# Reading a minibinder's interface with a Corynebacterium cupin

A loop histidine, with a leucine and a phenylalanine nearby, is the landmark of this site on a cupin domain-containing protein from Corynebacterium. Around it lie strands and loops carrying several arginines and a lysine.

Target, possibly one domain of the protein: MDTNSPDTFGAPQRSAGTFTLFDAASAAPEPRPERPAPSAARYLEGDGANLILFTFAPGQRLLEHKAAHPITLQCIEGELLLQCQGETHLLRPGMVAHLTELLPHAVTCEESSSGAKLLLTMLTGERHQ

Starting minibinder, 86 residues: MKMTLEELKEMFEEVKAFLLRKAREHGDQEAEQEVFEFEIQFQQFIAMLESGSEDADEEEIQIYIEMLYQDLYSLYVTFMRKYRNR

Computed backbone of the complex, before any changes:
């Protein structure tokens, strides 16, 4: 028996919790139109989620990728094409895509658009708090 | 996680060797082909990162390294599920 130690019930909770508020459009990185891929910046890491912001110039694409965790994809500004399971979906602000882990997907900003900003939320699932 | 591009490349070679061995042990030629197709895409992505890394800061490069790591992880898990208990 691992004795009567609190370790039997798992590690102690780290803290009472944290609060974060941000404006995704303002936090998004500067566009880098000379690259084939969008610019990226991580806004939040930990506490059950990772939040990453991508800024697309026209014609840029996030190549087909599989996330190790469930994710949501939200277009913050502009519009984007989401390719998943053989279909192409238009993502406009206000629409939310949810994908389970390991589901292949790609995101494209069309050459004809004015650019776009994407928020990726990776649902890592920590149960602390 | 923080991983260098070179560490990722080393991990890929180890995972590739392991997955090819598992596929061959099961006579699974389709799985073998999947590993080689993954390798082609992986090496193309690596070349893109290496050609553009001078213009990106370390944190941005790390985001893309993590995406590649997740793709490699996904390949590994898919194979382990296929051969679980076999």
């Amino acid at each position: 028996m691992d004795t009567n130690s609190p370790d039997t019930f798992g590690a102690p909770q780290r803290s009472a919790g944290t609060f974060t508020l941000f404006d995704a459009a303002s936090a998004a990185p500067e566009p880098r139109p000379e690259r084939p891929a969008p610019s990226a910046a991580r806004y939040l890491e930990g506490d059950g989620a990772n939040l990453i912001l991508f800024t697309f110039a026209p014609g840029q694409r996030l190549l087909e990728h599989k996330a190790a965790h469930p994710i949501t994809l939200q277009c913050i500004e502009g519009e984007l094409l989401l390719q998943c399971q053989g279909e192409t979906h238009l993502l406009r602000p206000g629409m939310v895509a949810h994908l389970t882990e390991l589901l292949p997907h790609a995101v494209t900003c069309e050459e004809s658009s004015s650019g776009a900003k994407l928020l990726l939320t990776m649902l890592t699932g920590e149960r602390h708090q | 996680m923080k991983m260098t591009l070179e560490e990722l490349k080393e991990m890929f070679e180890e995972v590739k060797a392991f997955l090819l061995r598992k596929a061959r042990e099961h006579g699974d030629q389709e799985a073998e082909q999947e590993v080689f197709e993954f390798e082609i895409q992986f090496q193309q992505f690596i070349a893109m990162l290496e050609s553009g890394s001078e213009d990106a800061d370390e944190e941005e490069i790390q985001i893309y390294i993590e995406m590649l790591y997740q793709d490699l992880y996904s390949l590994y898990v898919t194979f382990m599920r296929k051969y679980r208990n076999r």

All structures and binding effects here are computed estimates that only experiments could confirm. Each mutant is built on the best design so far, the incumbent, and compared with it. Mutations are always in the binder, and the residues they contact are the target's.

## Helix 3 and the target's strands

We begin with p.Asp55Ala + p.Ala56Ser + p.Glu66Ala + p.Met67Ala. The two loop residues only graze the target, but Glu66 forms a salt bridge with target Arg42, and Met67 rests against Phe54, Leu62 and His65. According to the prediction, this makes the binder much worse at holding the target. No reliable pose emerges, plausibly because alanine replaces neither the charge nor the hydrophobic bulk.

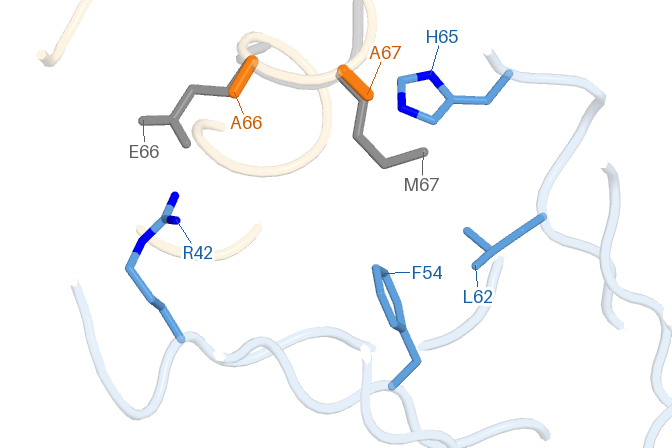
Binder p.Met67Ala and p.Glu66Ala, overlaid on the earlier pose near Arg42, Phe54, Leu62 and His65, with old side chains gray, new ones orange and target residues blue. Dashes in these pictures mark polar contacts in a single prediction; the text goes by what most predictions agree on, which may be fewer bonds.

In p.Phe45Ala + p.Ile63Phe + p.Glu66Gly + p.Gln70Arg, Phe45 has no steady partner, Ile63 nestles among target Ala40, Ala41, Arg42 and Ile52, Glu66 pairs with Arg42, and Gln70 meets His65 and Ala68. Introduced into the incumbent, the set produces a large predicted loss in binding. The model cannot place it confidently. Crowding at 63 and a helix-weakening, uncharged glycine at 66 are both suspects.

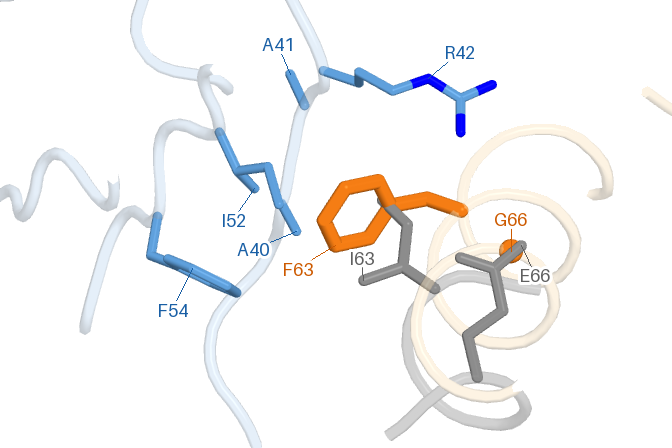
Binder p.Ile63Phe and p.Glu66Gly beside target Ala40, Arg42 and Ile52.

Next is p.Phe45Leu + p.Asp55Gln + p.Glu60Arg + p.Asp71Glu. The first two positions make little contact. Glu60 pairs with target Arg35 and hydrogen-bonds to the Ala40 backbone, while Asp71 bonds to His65 and the Lys66 backbone. Predicted binding strength seems far lower than for the incumbent. The pose is uncertain, but an arginine facing Arg35 would turn attraction into repulsion.

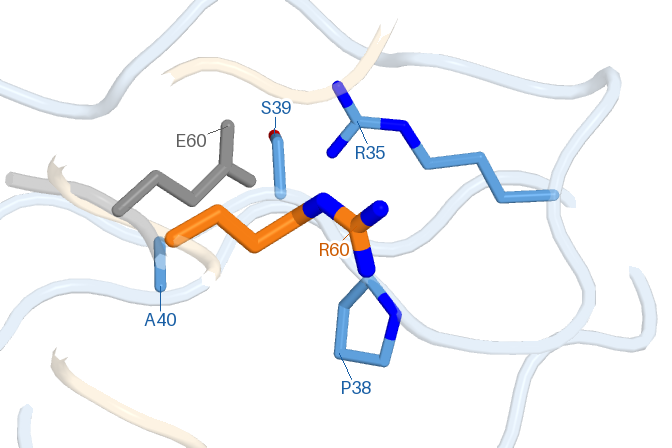
Binder p.Glu60Arg, overlaid on the earlier pose near target Arg35 and Ala40.

## The charged edge at target Arg42

With p.Phe45Leu + p.Ser51Glu + p.Glu66Asp + p.Val77Ile, the first two positions start without steady partners, Glu66 bridges to target Arg42 but lies near acidic Glu45, and Val77 brushes Leu102. Against the incumbent, this mutant wins on predicted affinity, and all four mutations carry forward.

Asp66 keeps the bridge without the close approach to target Glu45, which may reduce repulsion. Leu45 skims Ala37, while Glu51 and Ile77 have no steady contacts. Binder Gln41 and Met48 also pick up target Leu63 and Arg35, respectively, so credit cannot be assigned to one change.

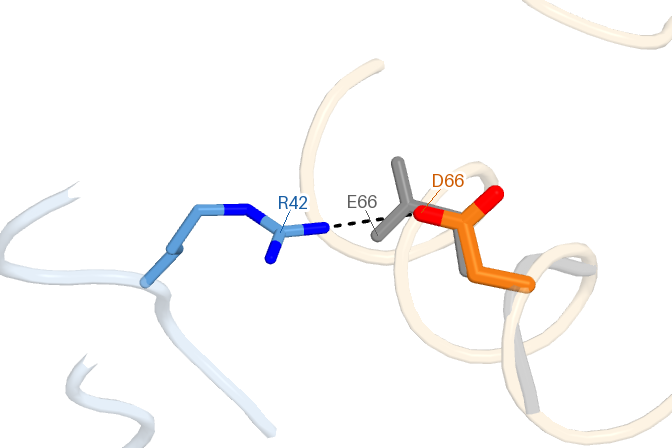
Binder p.Glu66Asp beside target Arg42.

Now take p.Tyr64Met + p.Asp66Glu + p.Met67Leu + p.Ser74Val. Tyr64 lies against target Ala37 and Leu62 and bonds to the Pro38 backbone. Asp66 holds Arg42, Met67 covers Phe54 and His65, and Ser74 touches Lys66. Our model estimates that the combination diminishes binding. Leu67 keeps its partners and Val74 adds Leu102, but Met64 loses the hydrogen bond and most of the packing, and Glu66 again approaches Glu45. Those costs probably dominate.

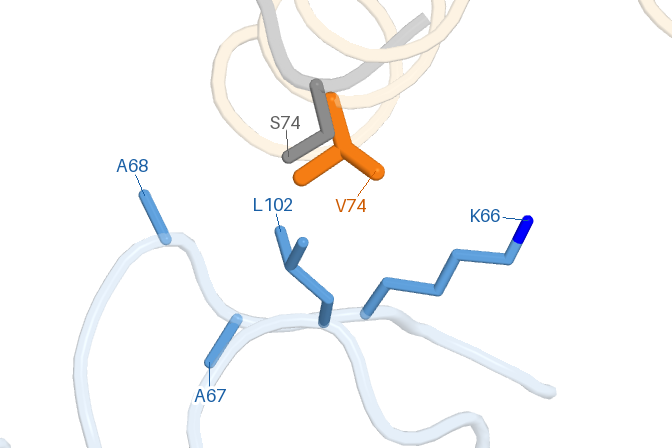
Binder p.Ser74Val near target Lys66 and Leu102, with the old binder overlaid on the new pose.

The pair p.Asp55Ile + p.Asp66Lys replaces a loop residue making a backbone hydrogen bond to target Arg32, along with the partner of Arg42. Scoring places its predicted binding below the incumbent's. There is no dependable pose, though a lysine would be expected to repel Arg42.

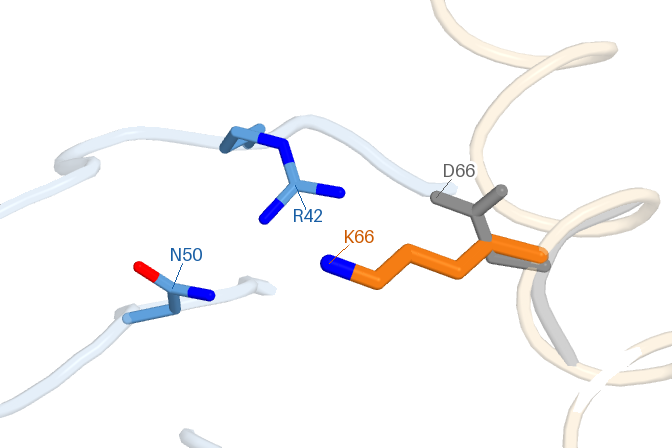
Binder p.Asp66Lys near target Arg42 and Asn50.

## The arginine loop and the histidine patch

In p.Glu60Trp + p.Gln70Tyr, aromatics replace the partner of target Arg35 and a glutamine bonded to the Ala68 backbone. According to the prediction, the binder becomes worse at holding the target. Trp60 leans on Arg35 and Ser39 and bonds to the Pro38 backbone, Tyr70 reaches Ala68 and Met122, and binder Asp57 takes up a salt bridge with Arg35. Apparently these do not repay the original polar contacts.

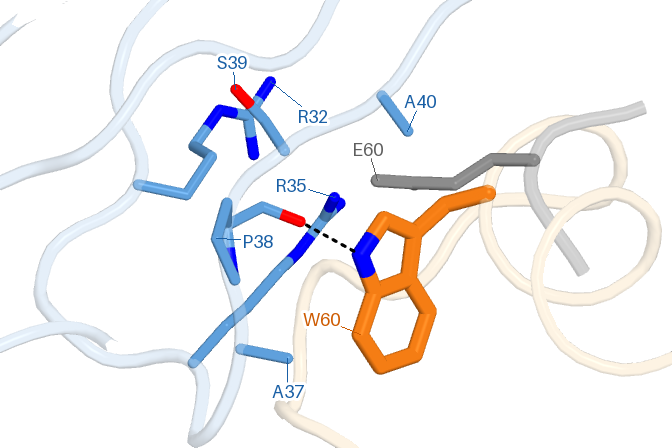
Binder p.Glu60Trp near target Arg35, Pro38, Ser39 and Ala40.

The mutant p.Glu59Lys + p.Glu60Pro + p.Ile63Ala + p.Asp71Glu alters residues touching target Arg42, Arg35, the Ala40–Ile52 surface and His65, respectively. These mutations produce a steep predicted loss in binding. No convincing complex forms. Proline can distort a helix, alanine would leave a gap and lysine may repel Arg42, but their effects cannot be separated.

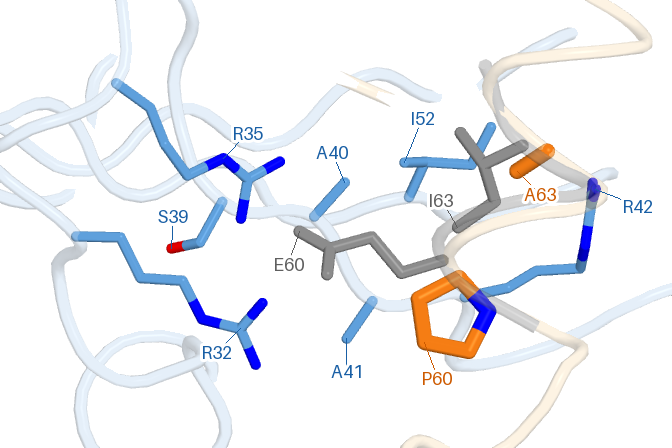
Binder p.Ile63Ala and p.Glu60Pro, overlaid on the earlier pose near target Arg35, Ala40, Arg42 and Ile52.

For p.Ala56Asp + p.Tyr64Ile + p.Met67Glu + p.Arg81Tyr, Ala56 has no steady partner and Arg81 just reaches target Leu102, while Tyr64 and Met67 together cover Leu62, Phe54 and His65. Binding seems far weaker than the incumbent's in the prediction, with no trustworthy pose. Burying a charge beside Phe54 is probably costly, and isoleucine lacks tyrosine's reach and hydroxyl.

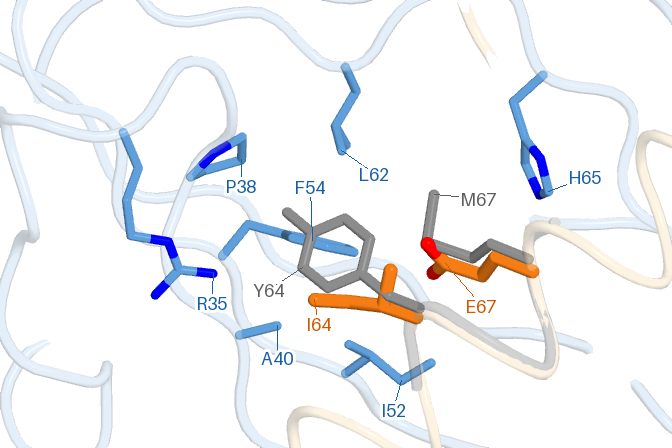
Binder p.Tyr64Ile and p.Met67Glu, overlaid on the earlier pose near target Pro38, Phe54, Leu62 and His65.

Consider p.Gln41Ala + p.Gln70Asp + p.Asp71Ser + p.Tyr83Val. Gln41 touches target Leu63, Gln70 bonds to the Ala68 backbone, Asp71 engages His65 and Lys66, and Tyr83 has no regular contact. Against the incumbent, this mutant loses on predicted affinity. Ala41 lets go, Asp70 touches Ala68 without the hydrogen bond, and Ser71 only grazes its partners. The shorter side chains likely leave this loop poorly held.

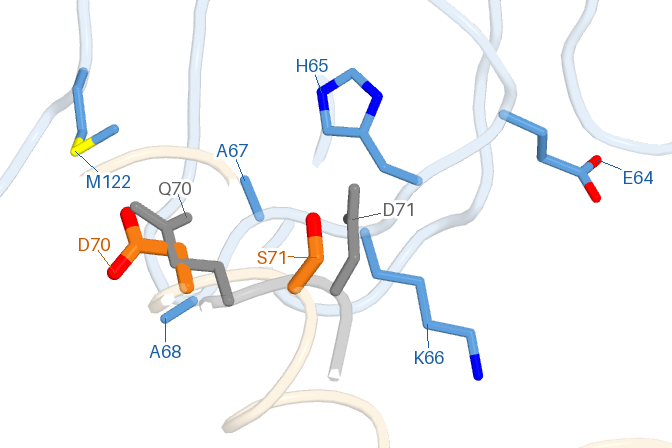
Binder p.Gln70Asp and p.Asp71Ser beside target His65, Lys66 and Ala68.

With p.Asp55Glu + p.Met67Gln, the old residues bond to target Arg32 through the backbone and cover Phe54 and His65, respectively. The model estimates that this diminishes binding. Glu55 loses its bond and sits near acidic Glu34, while Gln67 makes only glancing contacts. Glutamine is about methionine's size, so its polarity may be the problem.

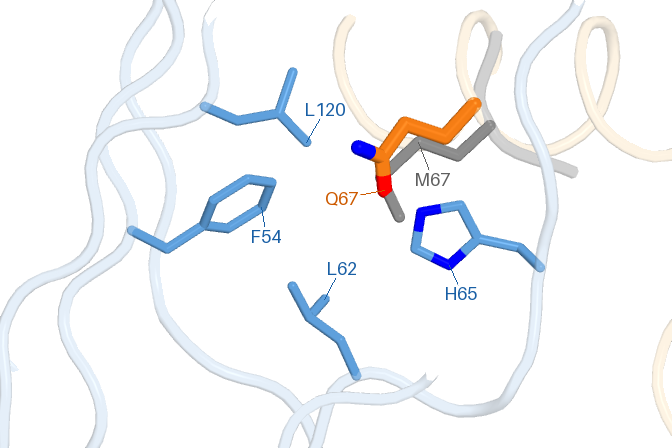
Binder p.Met67Gln near target Phe54, Leu62, His65 and Leu120.

Next, p.Ile63Tyr + p.Arg81Ile changes the residue seated between target Ala40 and Ile52, plus a marginal contact with Leu102. Scoring puts its predicted binding far below the incumbent's. As with the Phe63 mutant, the pose is unresolved, suggesting too little room for a ring.

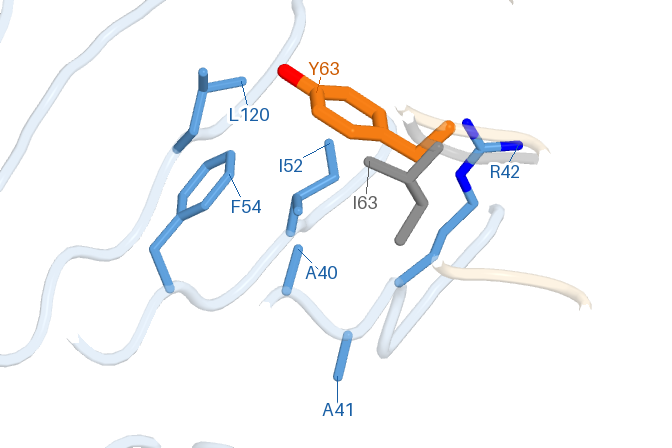
Binder p.Ile63Tyr among target Ala40, Arg42, Ile52 and Phe54.

## Target Lys66 and the flanking surfaces

In p.Ala47Lys + p.Thr78Leu, Ala47 has no steady partner and Thr78 lightly touches target Lys66. According to the prediction, the pair makes the binder better at holding the target, and both mutations join the incumbent. Leu78 settles against Lys66 and Leu102, and binder Ser74 gains a bond to the Lys66 backbone. Lysine's stem is hydrophobic, so added packing is the likelier explanation, although the noncontacting Lys47 is never tested alone.

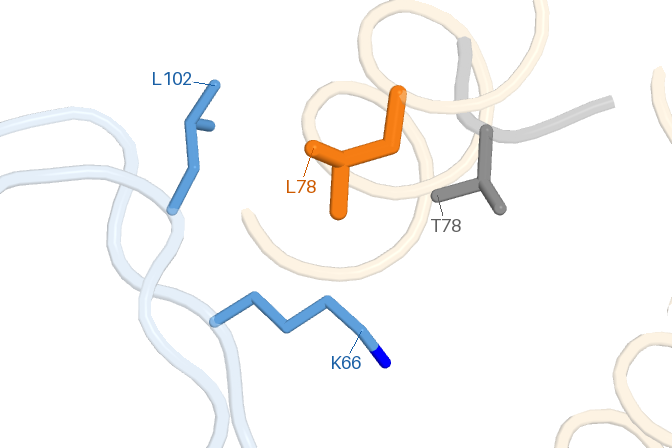
Binder p.Thr78Leu beside target Lys66 and Leu102.

The pair p.Asp71Gln + p.Leu78Phe alters that new contact and the aspartate bonded to target His65 and Lys66. In the incumbent, it produces a large predicted loss in binding, leaving no credible pose. Both Glu71 mutants also fared badly, so extra length at 71 may fit poorly, though phenylalanine could also crowd its neighbors.

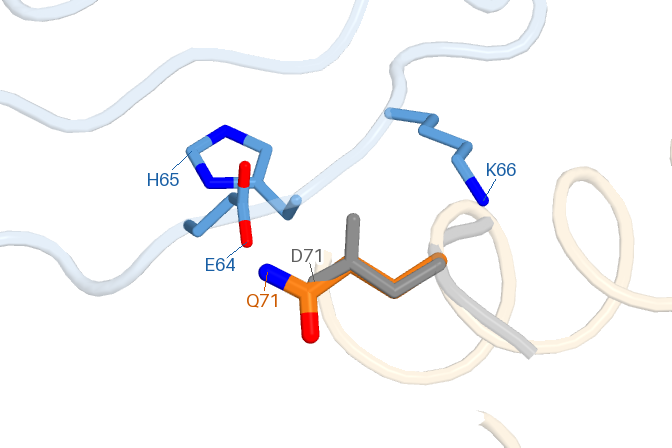
Binder p.Asp71Gln near target Glu64, His65 and Lys66.

For p.Met48Trp + p.Ile63Val, Met48 lies along target Arg35, Pro36 and Ala37, and Ile63 occupies its usual hollow. Predicted binding seems about level with the incumbent, which stays. Trp48 loses Ala37 and Val63 loses Ala41, while binder Asp55 gains salt bridges with Arg32 and Arg35 but nears Glu34. Valine appears tolerable here, though gains and losses may cancel.

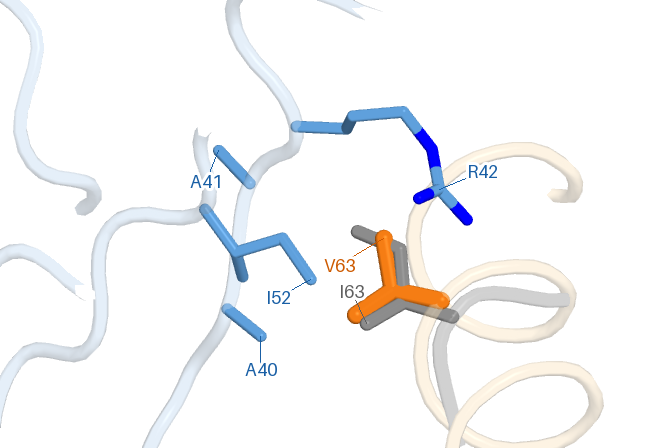
Binder p.Ile63Val among target Ala40, Ala41, Arg42 and Ile52.

In p.Glu60Ala + p.Leu78Ile, Glu60 now bridges to both target Arg32 and Arg35, and Leu78 spans Lys66 and Leu102. Against the incumbent, this mutant loses heavily on predicted affinity. Ala60 retains only a faint touch on Ala40, and Ile78 no longer reaches Leu102. Losing the salt bridges and the Ala40 backbone bond probably matters most, in line with the other Glu60 mutants.

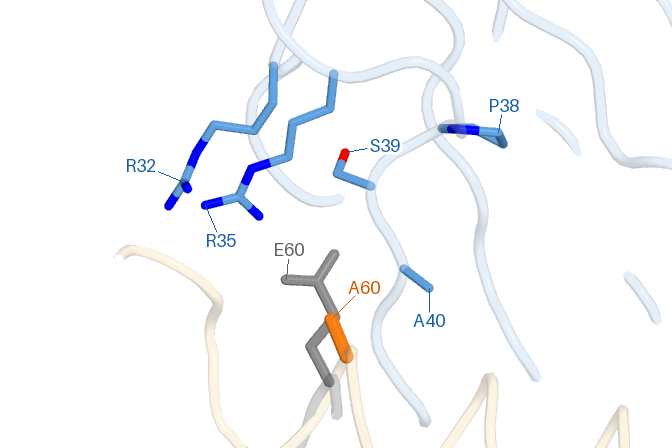
Binder p.Glu60Ala near target Arg32, Arg35 and Ala40.

With p.Gln44Met + p.Leu75Asn, Gln44 starts against target Pro36 and Leu75 has no steady contact. The model estimates that the pair boosts binding, so both are kept. Asn75 hydrogen-bonds to Lys66, while Met44 has no steady partner. Binder Leu45 and Met48 take over target Leu63 from Gln41, and Asp71 loses its bond to His65. The new lysine contact and this repacking could both contribute.

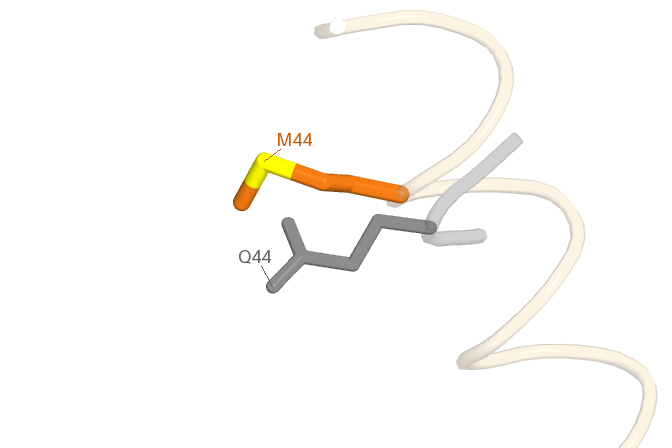
Binder p.Gln44Met, with the old binder overlaid on the new pose and no target residue close enough to draw.

## What the target asks of a binder

That last mutant is the overall best, with a confidently modelled interface and far better predicted binding than the start. It carries p.Gln44Met + p.Phe45Leu + p.Ala47Lys + p.Ser51Glu + p.Glu66Asp + p.Leu75Asn + p.Val77Ile + p.Thr78Leu.

Final sequence: MKMTLEELKEMFEEVKAFLLRKAREHGDQEAEQEVFEFEIQFQMLIKMLEEGSEDADEEEIQIYIDMLYQDLYSNYILFMRKYRNR

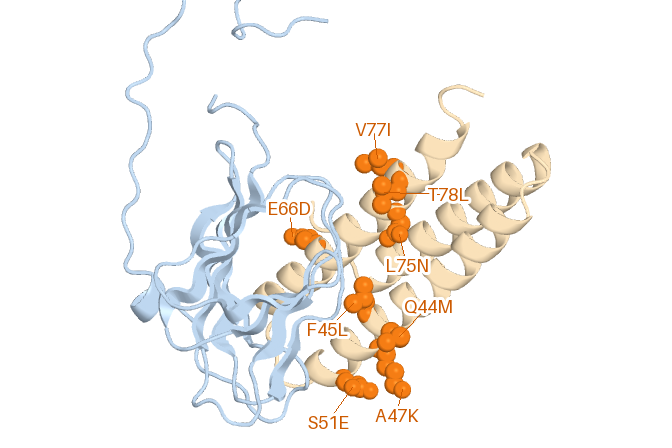
The final complex, with the target pale blue, the binder pale orange and side chains that differ from the start as orange spheres.

Every mutant combines changes, so the preferences at each position are inferences. The predictions favor a hydrophobic center on helix 3: isoleucine or perhaps valine at 63 against target Ala40 and Ile52, Tyr64 over Leu62 with its bond to Pro38, and Met67 against Phe54 and His65.

Around that center, they favor Glu60 for target Arg35 and an acid at 66 for Arg42. Aspartate may be preferable there, although it too lies near target Glu45 in the final model. Along the histidine loop, they favor polar Gln70, Asp71, Ser74 and Asn75, followed by Leu78 across target Lys66 and Leu102. On helix 2, Leu45 and Met48 add hydrophobic cover for target Leu63.

The same predictions argue against removing or reversing the charge at binder positions 60 and 66, aromatics or alanine at 63, losing the ring at 64, small or polar residues at 67, and lengthening or trimming Asp71.